Q: How does a binder grip a surface that mixes positive charges and polar groups with exposed hydrophobic side chains? That is the problem at this site on an archaeal ArsR family transcriptional regulator.

The target: MKNEVKILKALADETRIKIIQCLLEGEKCACSIVPNVNRAQPTVSQHLRILEEAGVLESRRVGTNIWYKIKSKKAKQIMEILDITKIKSKTKC

The starting minibinder, 94 residues long: QEREIKSELKKKIIDLLKSLKGYTYKEDGDVQYFYKSKNDYFSFMFDGDKLFFSDGRGYANFYFYNEDYEFDEEKARKSSEEALEYIKKAIKER

In silico complex, binder last:
């Protein structure tokens, strides 16, 4: 029950939904995510860490970049049920 | 009561971070940040039941709600004090 509430609370934010939409097509680095969310880099970084702490995303470090992917199958299923579809990334790292 | 505690804490955090030289204060939605460069900034946000704080290198959470997901004034005041001490230490170590 607590894990499910953590996921739901993490999804209850417009910026975090946009981040997840960018990641529906696969793993991306923070530098690719920032331009597609149209928010300041510290803002996107804060939300990425919130999503990771909640178990929605997981990350790995590659050099000076951090790559994120969706970890929670439940989060993916919630996006699908709500008809929230992917967003094409405009920028590569 | 919850609103007042969070508002007071927000003011204190901003006052602490305003002492930083070379950082620009900005708001972006619910996120407050003091920015110098990609890996050199301080940011915080009240996110539901907690304060989320980052110094660009690490982060910490400070919770205002008890195990039953209810606001707890005593816990919130203690968490506020802990957050201020954490932020003071982060500033000093920068």

A: It has to complement the polar groups it buries while covering the greasy ones, here with a beta sheet. All structures and binding outcomes that follow are computed, not measured. Residues are the binder's unless marked as the target's.

Q: Loop residue G48 has no steady contact with the target. Hypothetically, would G48D make binding worse or better?

A: Better, in the prediction, so this variant becomes the parent, the design that later substitutions build on. D48 lies against target K9 and takes over the salt bridge from D49, perhaps because it is better placed to reach the lysine.

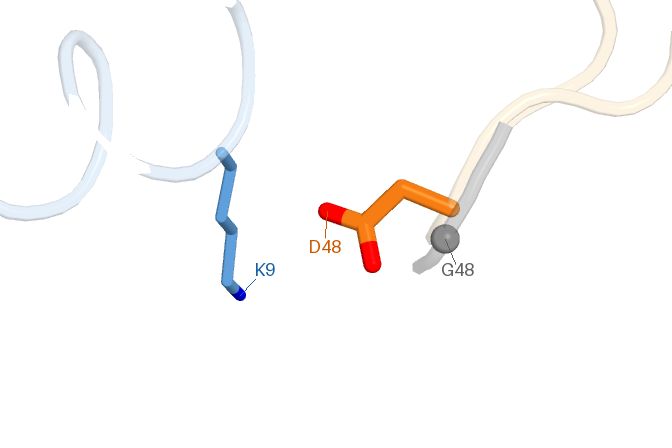
G48D beside target K9, with the old residue in gray, the new in orange and the target's in blue. Only one of the repeated predictions is pictured each time, with dashes for its possible hydrogen bonds; the discussion ignores those that don't recur across predictions.

Q: Y59, on strand 5, touches target R49 and hydrogen-bonds to target E53. Is Y59P deleterious to binding?

A: Yes, it is predicted to be. Proline still touches target R49 but loses target E53. Lacking a backbone NH, it probably also distorts the strand.

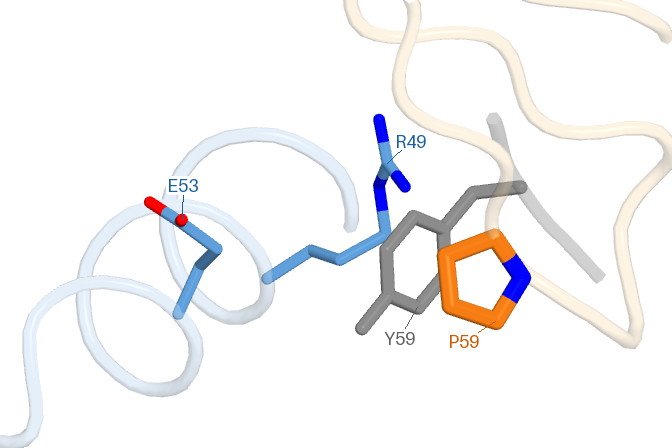
Y59P with target R49 and E53.

Q: S54, on strand 4, makes no lasting contact. I'm deciding whether to order S54D. Does it bind better or worse than the parent?

A: Worse; predicted binding drops. D54 gains a hydrogen bond to target S45, but the salt bridge from D47 to target R16 disappears. The new bond may not repay the cost of bringing a charge into the interface.

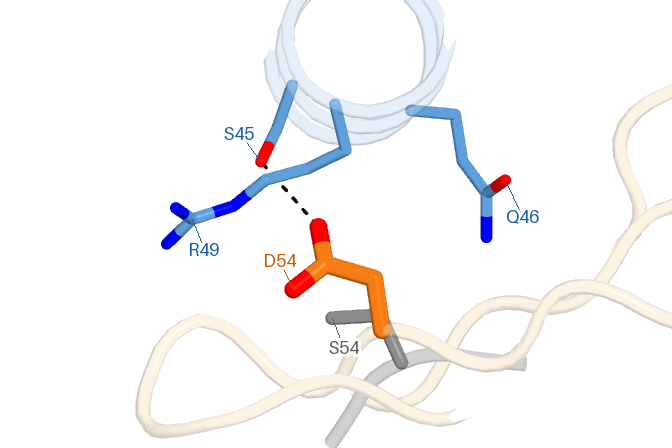
S54D with target S45, Q46 and R49.

Q: Does Y59H, replacing that tyrosine against target R49 and E53, leave binding unchanged?

A: Yes, essentially unchanged in the model, and the parent stays. Histidine keeps the contact with target R49 and the hydrogen bond to target E53, which suggests that another polar ring can serve.

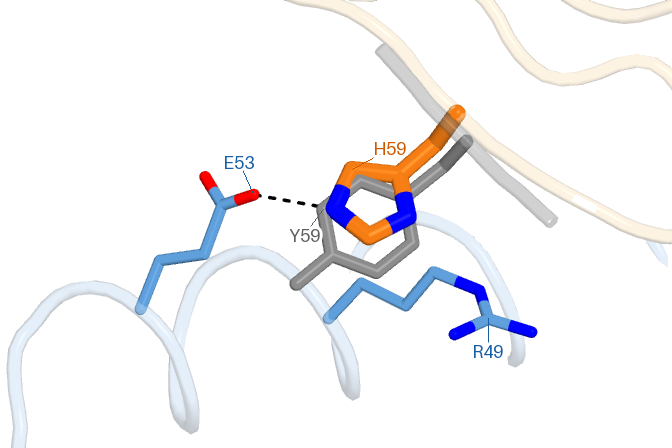
Y59H with target R49 and E53.

Q: In the sheet, Y33 covers target A40 and P42, S43 grazes target P42 and Q46, and F52 rests on target Q46, R49 and I50, with a backbone hydrogen bond to that glutamine. Does Y33M/S43H/F52L compromise recognition?

A: Yes, predicted recognition is severely compromised, and no reliable bound arrangement emerges. Losing two aromatic rings or crowding position 43 could be responsible, but this variant cannot separate them.

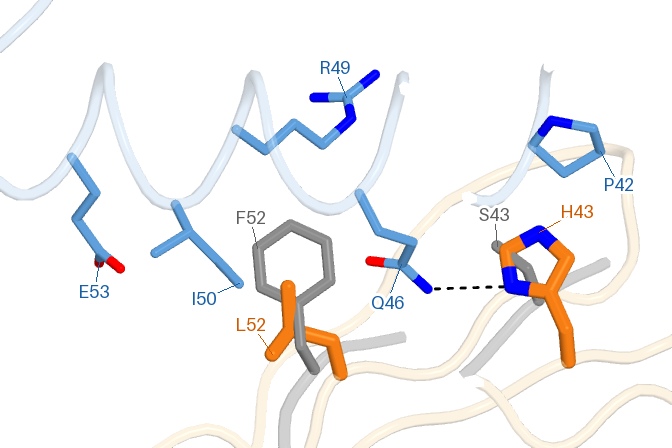
F52L and S43H with target P42, Q46, R49, I50 and E53.

Q: F44, on strand 3, only brushes target Q46. Say whether F44S raises binding.

A: It doesn't; it lowers predicted binding. Serine makes the same marginal contact, while Y59 loses its hydrogen bond to target E53. The phenylalanine may mainly support the binder's own fold.

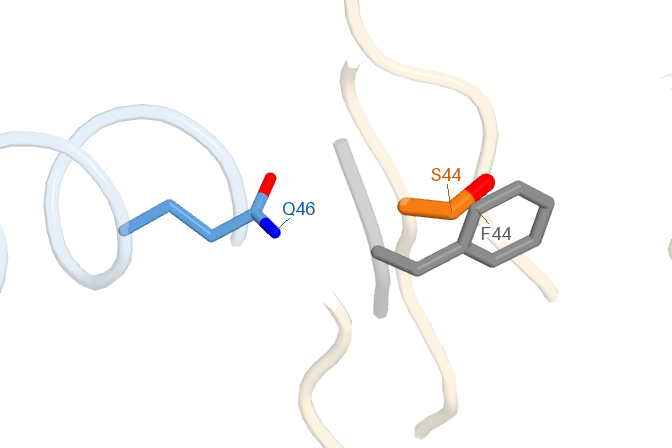
F44S with target Q46.

Q: N61, on strand 5, hydrogen-bonds to target E53. Would N61R make binding worse or better?

A: Neither, as computed. Arginine forms a salt bridge with target E53, but Y59 lets go of the same glutamate, so gain and loss may cancel.

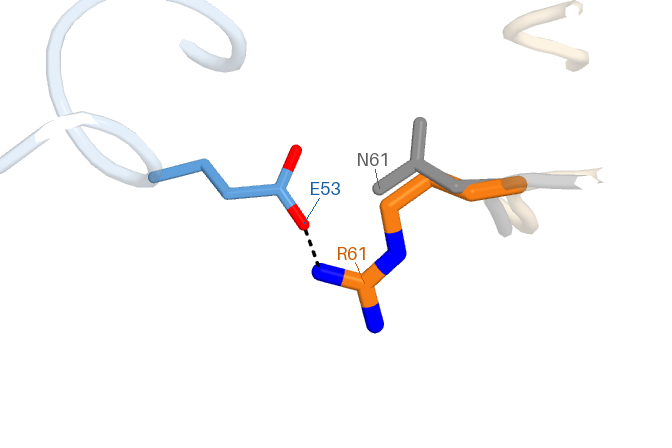
N61R with target E53.

Q: In the parent, loop residue Y69 leans on target K9 and hydrogen-bonds to it. Is Y69G deleterious?

A: No, it is predicted to be neutral. Glycine holds no steady contact, so the tyrosine's interactions seem to add little.

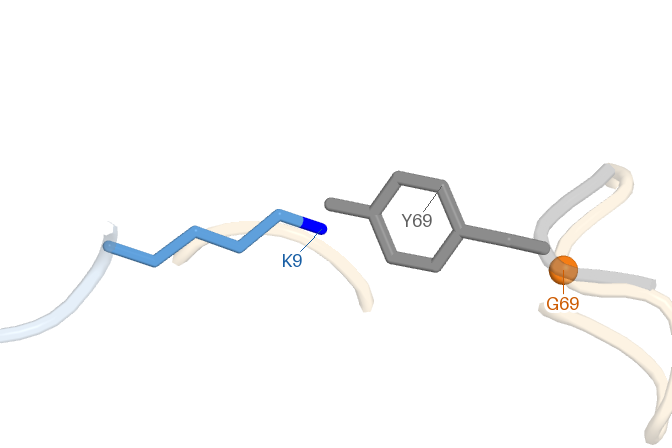
Y69G with target K9.

Q: I'm considering ordering F44Y, at the position that skims target Q46. Does it bind better or worse than the parent?

A: Far worse; predicted binding drops sharply. Tyrosine also hardly reaches the target, but D47 loses target R16 and I50. The local contact doesn't explain so large an effect; perhaps the hydroxyl disturbs the binder's core.

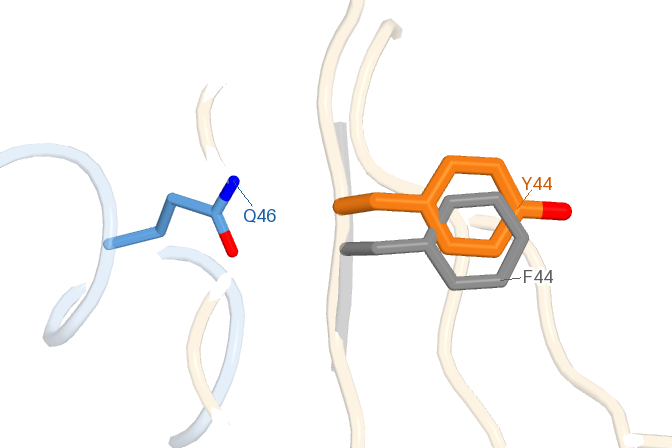
F44Y with target Q46.

Q: Does N61M, replacing the asparagine that bonds to target E53, leave binding unchanged?

A: Yes, modelled binding is about the same. Methionine settles against target I50 and E53, and that packing may make up for the missing hydrogen bond.

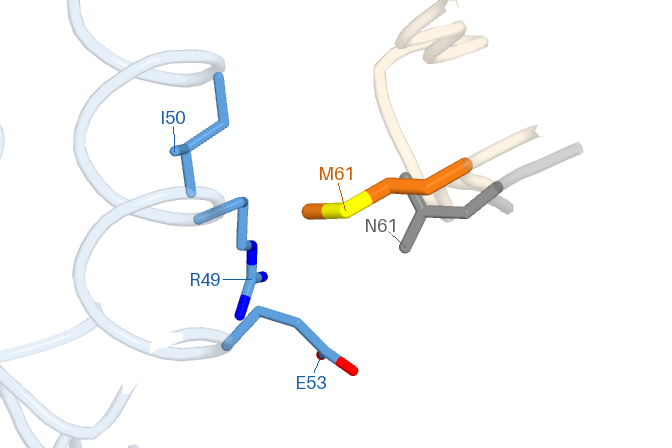
N61M with target R49, I50 and E53.

Q: S43, on strand 3, lightly touches target P42 and Q46. Does S43Q compromise recognition?

A: Yes, badly, in the prediction, leaving no trustworthy complex. The sheet probably sits too close to the target here to admit a longer side chain, which also fits the earlier variant containing S43H.

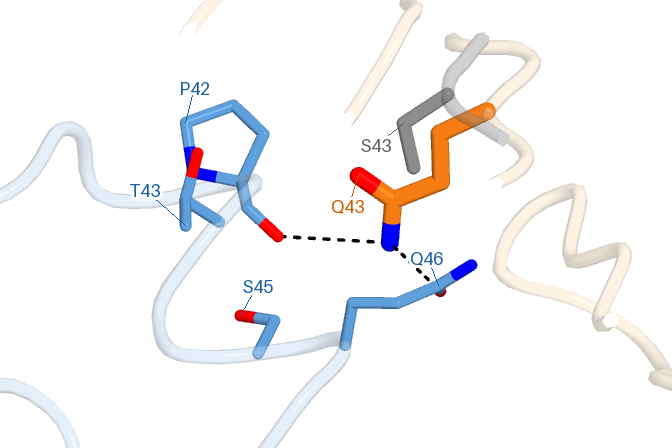
S43Q with target P42, T43, S45 and Q46.

Q: Back at N61 and its hydrogen bond to target E53, say whether N61D raises binding.

A: It doesn't; computed binding falls. Aspartate forms a salt bridge with target R49 but sits close to the negative target E53. Since arginine and methionine are tolerated, repulsion is the likely cause.

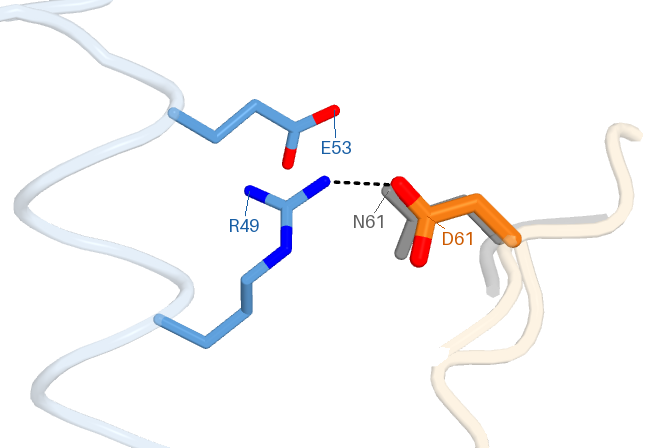
N61D with target R49 and E53.

Q: K10, in helix 1, has no steady contact; Y35, on strand 2, touches target P42; and D47, on strand 3, pairs with target R16 and touches target I50. Would K10S/Y35Q/D47F make binding worse or better?

A: Better, by prediction, and this becomes the parent. F47 lies against target K9 and I50, Q35 still meets target P42, and S10 stays out of contact. Hydrophobic burial may outweigh the lost salt bridge, though no single substitution can be credited.

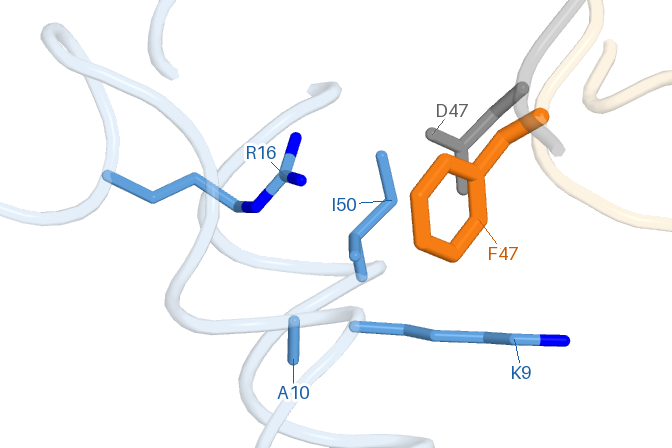
D47F with target K9, A10, R16 and I50.

Q: On strand 3, Y41 covers target P42, and M45 covers target H47 and I50. Y59 now touches target R49 and bonds to the backbone of target S45. Is Y41W/M45I/Y59S deleterious?

A: Yes, strongly so in the model, which cannot place the binder with confidence. Branching at position 45 or losing the ring at 59 might spoil the fit, but the three effects are entangled.

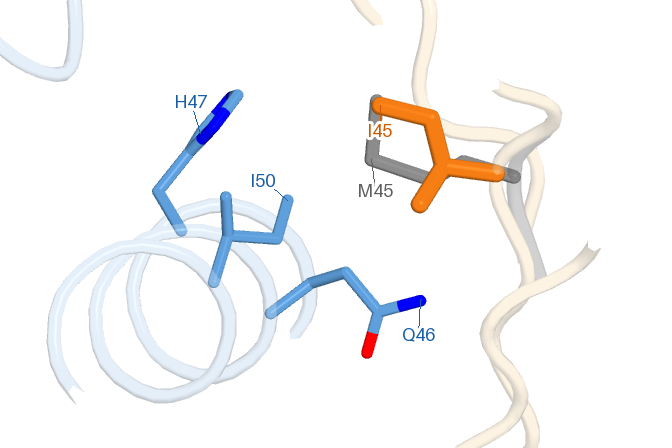
M45I with target Q46, H47 and I50.

Q: D28, on strand 1, forms a salt bridge with target R39 and hydrogen-bonds to target T43 and the backbone of target A40. If I order D28K, should I expect better or worse binding?

A: Expect far worse, with no dependable docking predicted. Lysine cannot accept those hydrogen bonds and would face a positive arginine, so it probably removes an anchor.

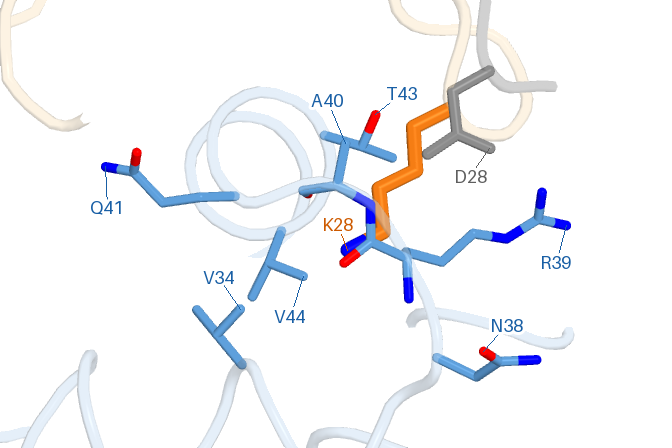
D28K laid onto the parent's pose, near target R39, A40 and T43.

Q: Loop residue K38 hydrogen-bonds through its backbone to target Q41. Does K38S leave binding unchanged?

A: Yes, predicted binding holds about level. Serine only skims target Q41, suggesting that this contact matters little.

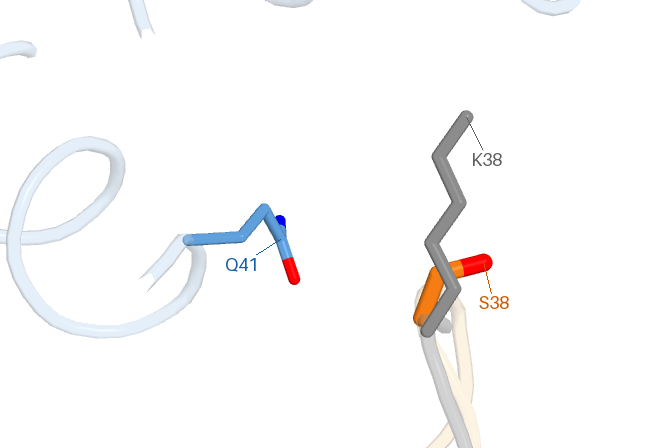
K38S with target Q41.

Q: Y65 sits in a loop without a steady target contact. Does Y65E compromise recognition?

A: No, predicted recognition improves, making this the parent. E65 has no steady partner either, so its own contacts don't explain the gain. Elsewhere, F47 reaches target A10 and R16, and N39 bonds to target Q41. Added negative charge may suit this lysine-rich target at a distance.

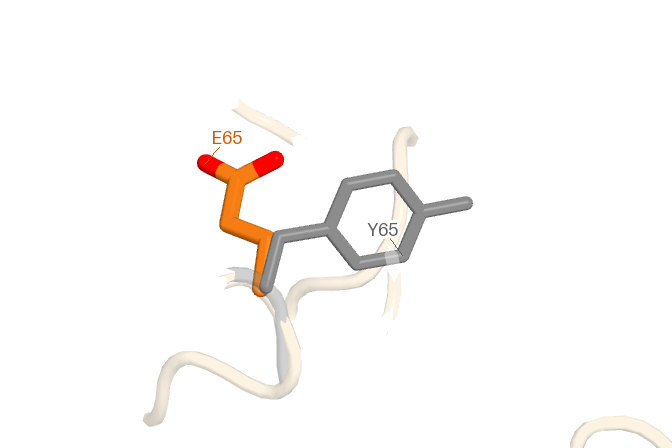
Y65E, with the earlier binder laid onto the new pose and no target residue near enough to draw.

Q: In this parent, Y59 rests on target R49 and hydrogen-bonds to it. Say whether Y59P raises binding here.

A: It doesn't; it again lowers predicted binding. Proline touches target R49 without the hydrogen bond, and a penalty in both backgrounds is consistent with a strained strand.

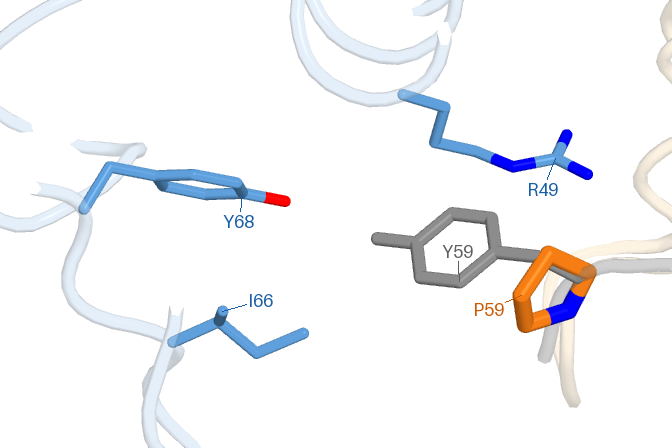
Y59P with target R49, I66 and Y68.

Q: Y41 lies against target P42. Hypothetically, would Y41W alone make binding worse or better?

A: Neither, as modelled, so the parent stays. Tryptophan spans target P42 and S45, but K38 and N39 lose their hydrogen bonds to target Q41, possibly an even trade. Y41W alone is therefore unlikely to explain the result for Y41W/M45I/Y59S.

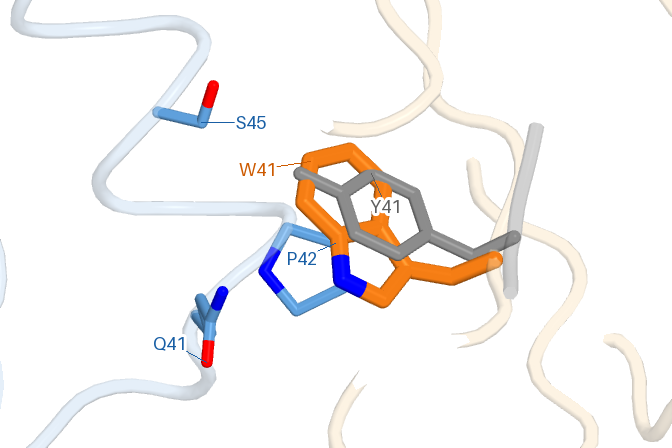
Y41W with target Q41, P42 and S45.

Q: Which design comes out best overall?

A: The one carrying K10S/Y35Q/D47F/G48D/Y65E. It is predicted to bind far better than the start, with a confidently modelled interface.

Its sequence: QEREIKSELSKKIIDLLKSLKGYTYKEDGDVQYFQKSKNDYFSFMFFDDKLFFSDGRGYANFYFENEDYEFDEEKARKSSEEALEYIKKAIKER

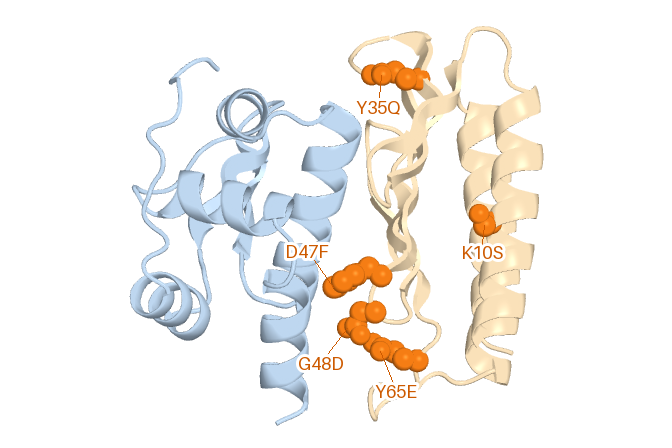
The final complex, with the target pale blue, the binder pale orange and side chains that differ from the start as orange spheres.

Q: What does this target want from a binder?

A: The predictions favor a hydrophobic sheet face flanked by acidic residues. D28 engages target R39, A40 and T43, while D48 pairs with target K9. Between them, aromatic Y33 and Y41 cover target P42, and M45, F47 and F52 gather around target I50. Of these five, only position 41 is varied alone, and it also accepts tryptophan.

They also favor a small serine at 43 against target Q46, phenylalanine at 44, a polar ring at 59 beside target R49, and glutamate at 65. Positions 38, 61 and 69 look more forgiving, although an acid at 61, next to target E53, is disfavored. The other things the predictions argue against are a positive charge at 28, bulk at 43, serine or tyrosine at 44, aspartate at 54 and proline at 59.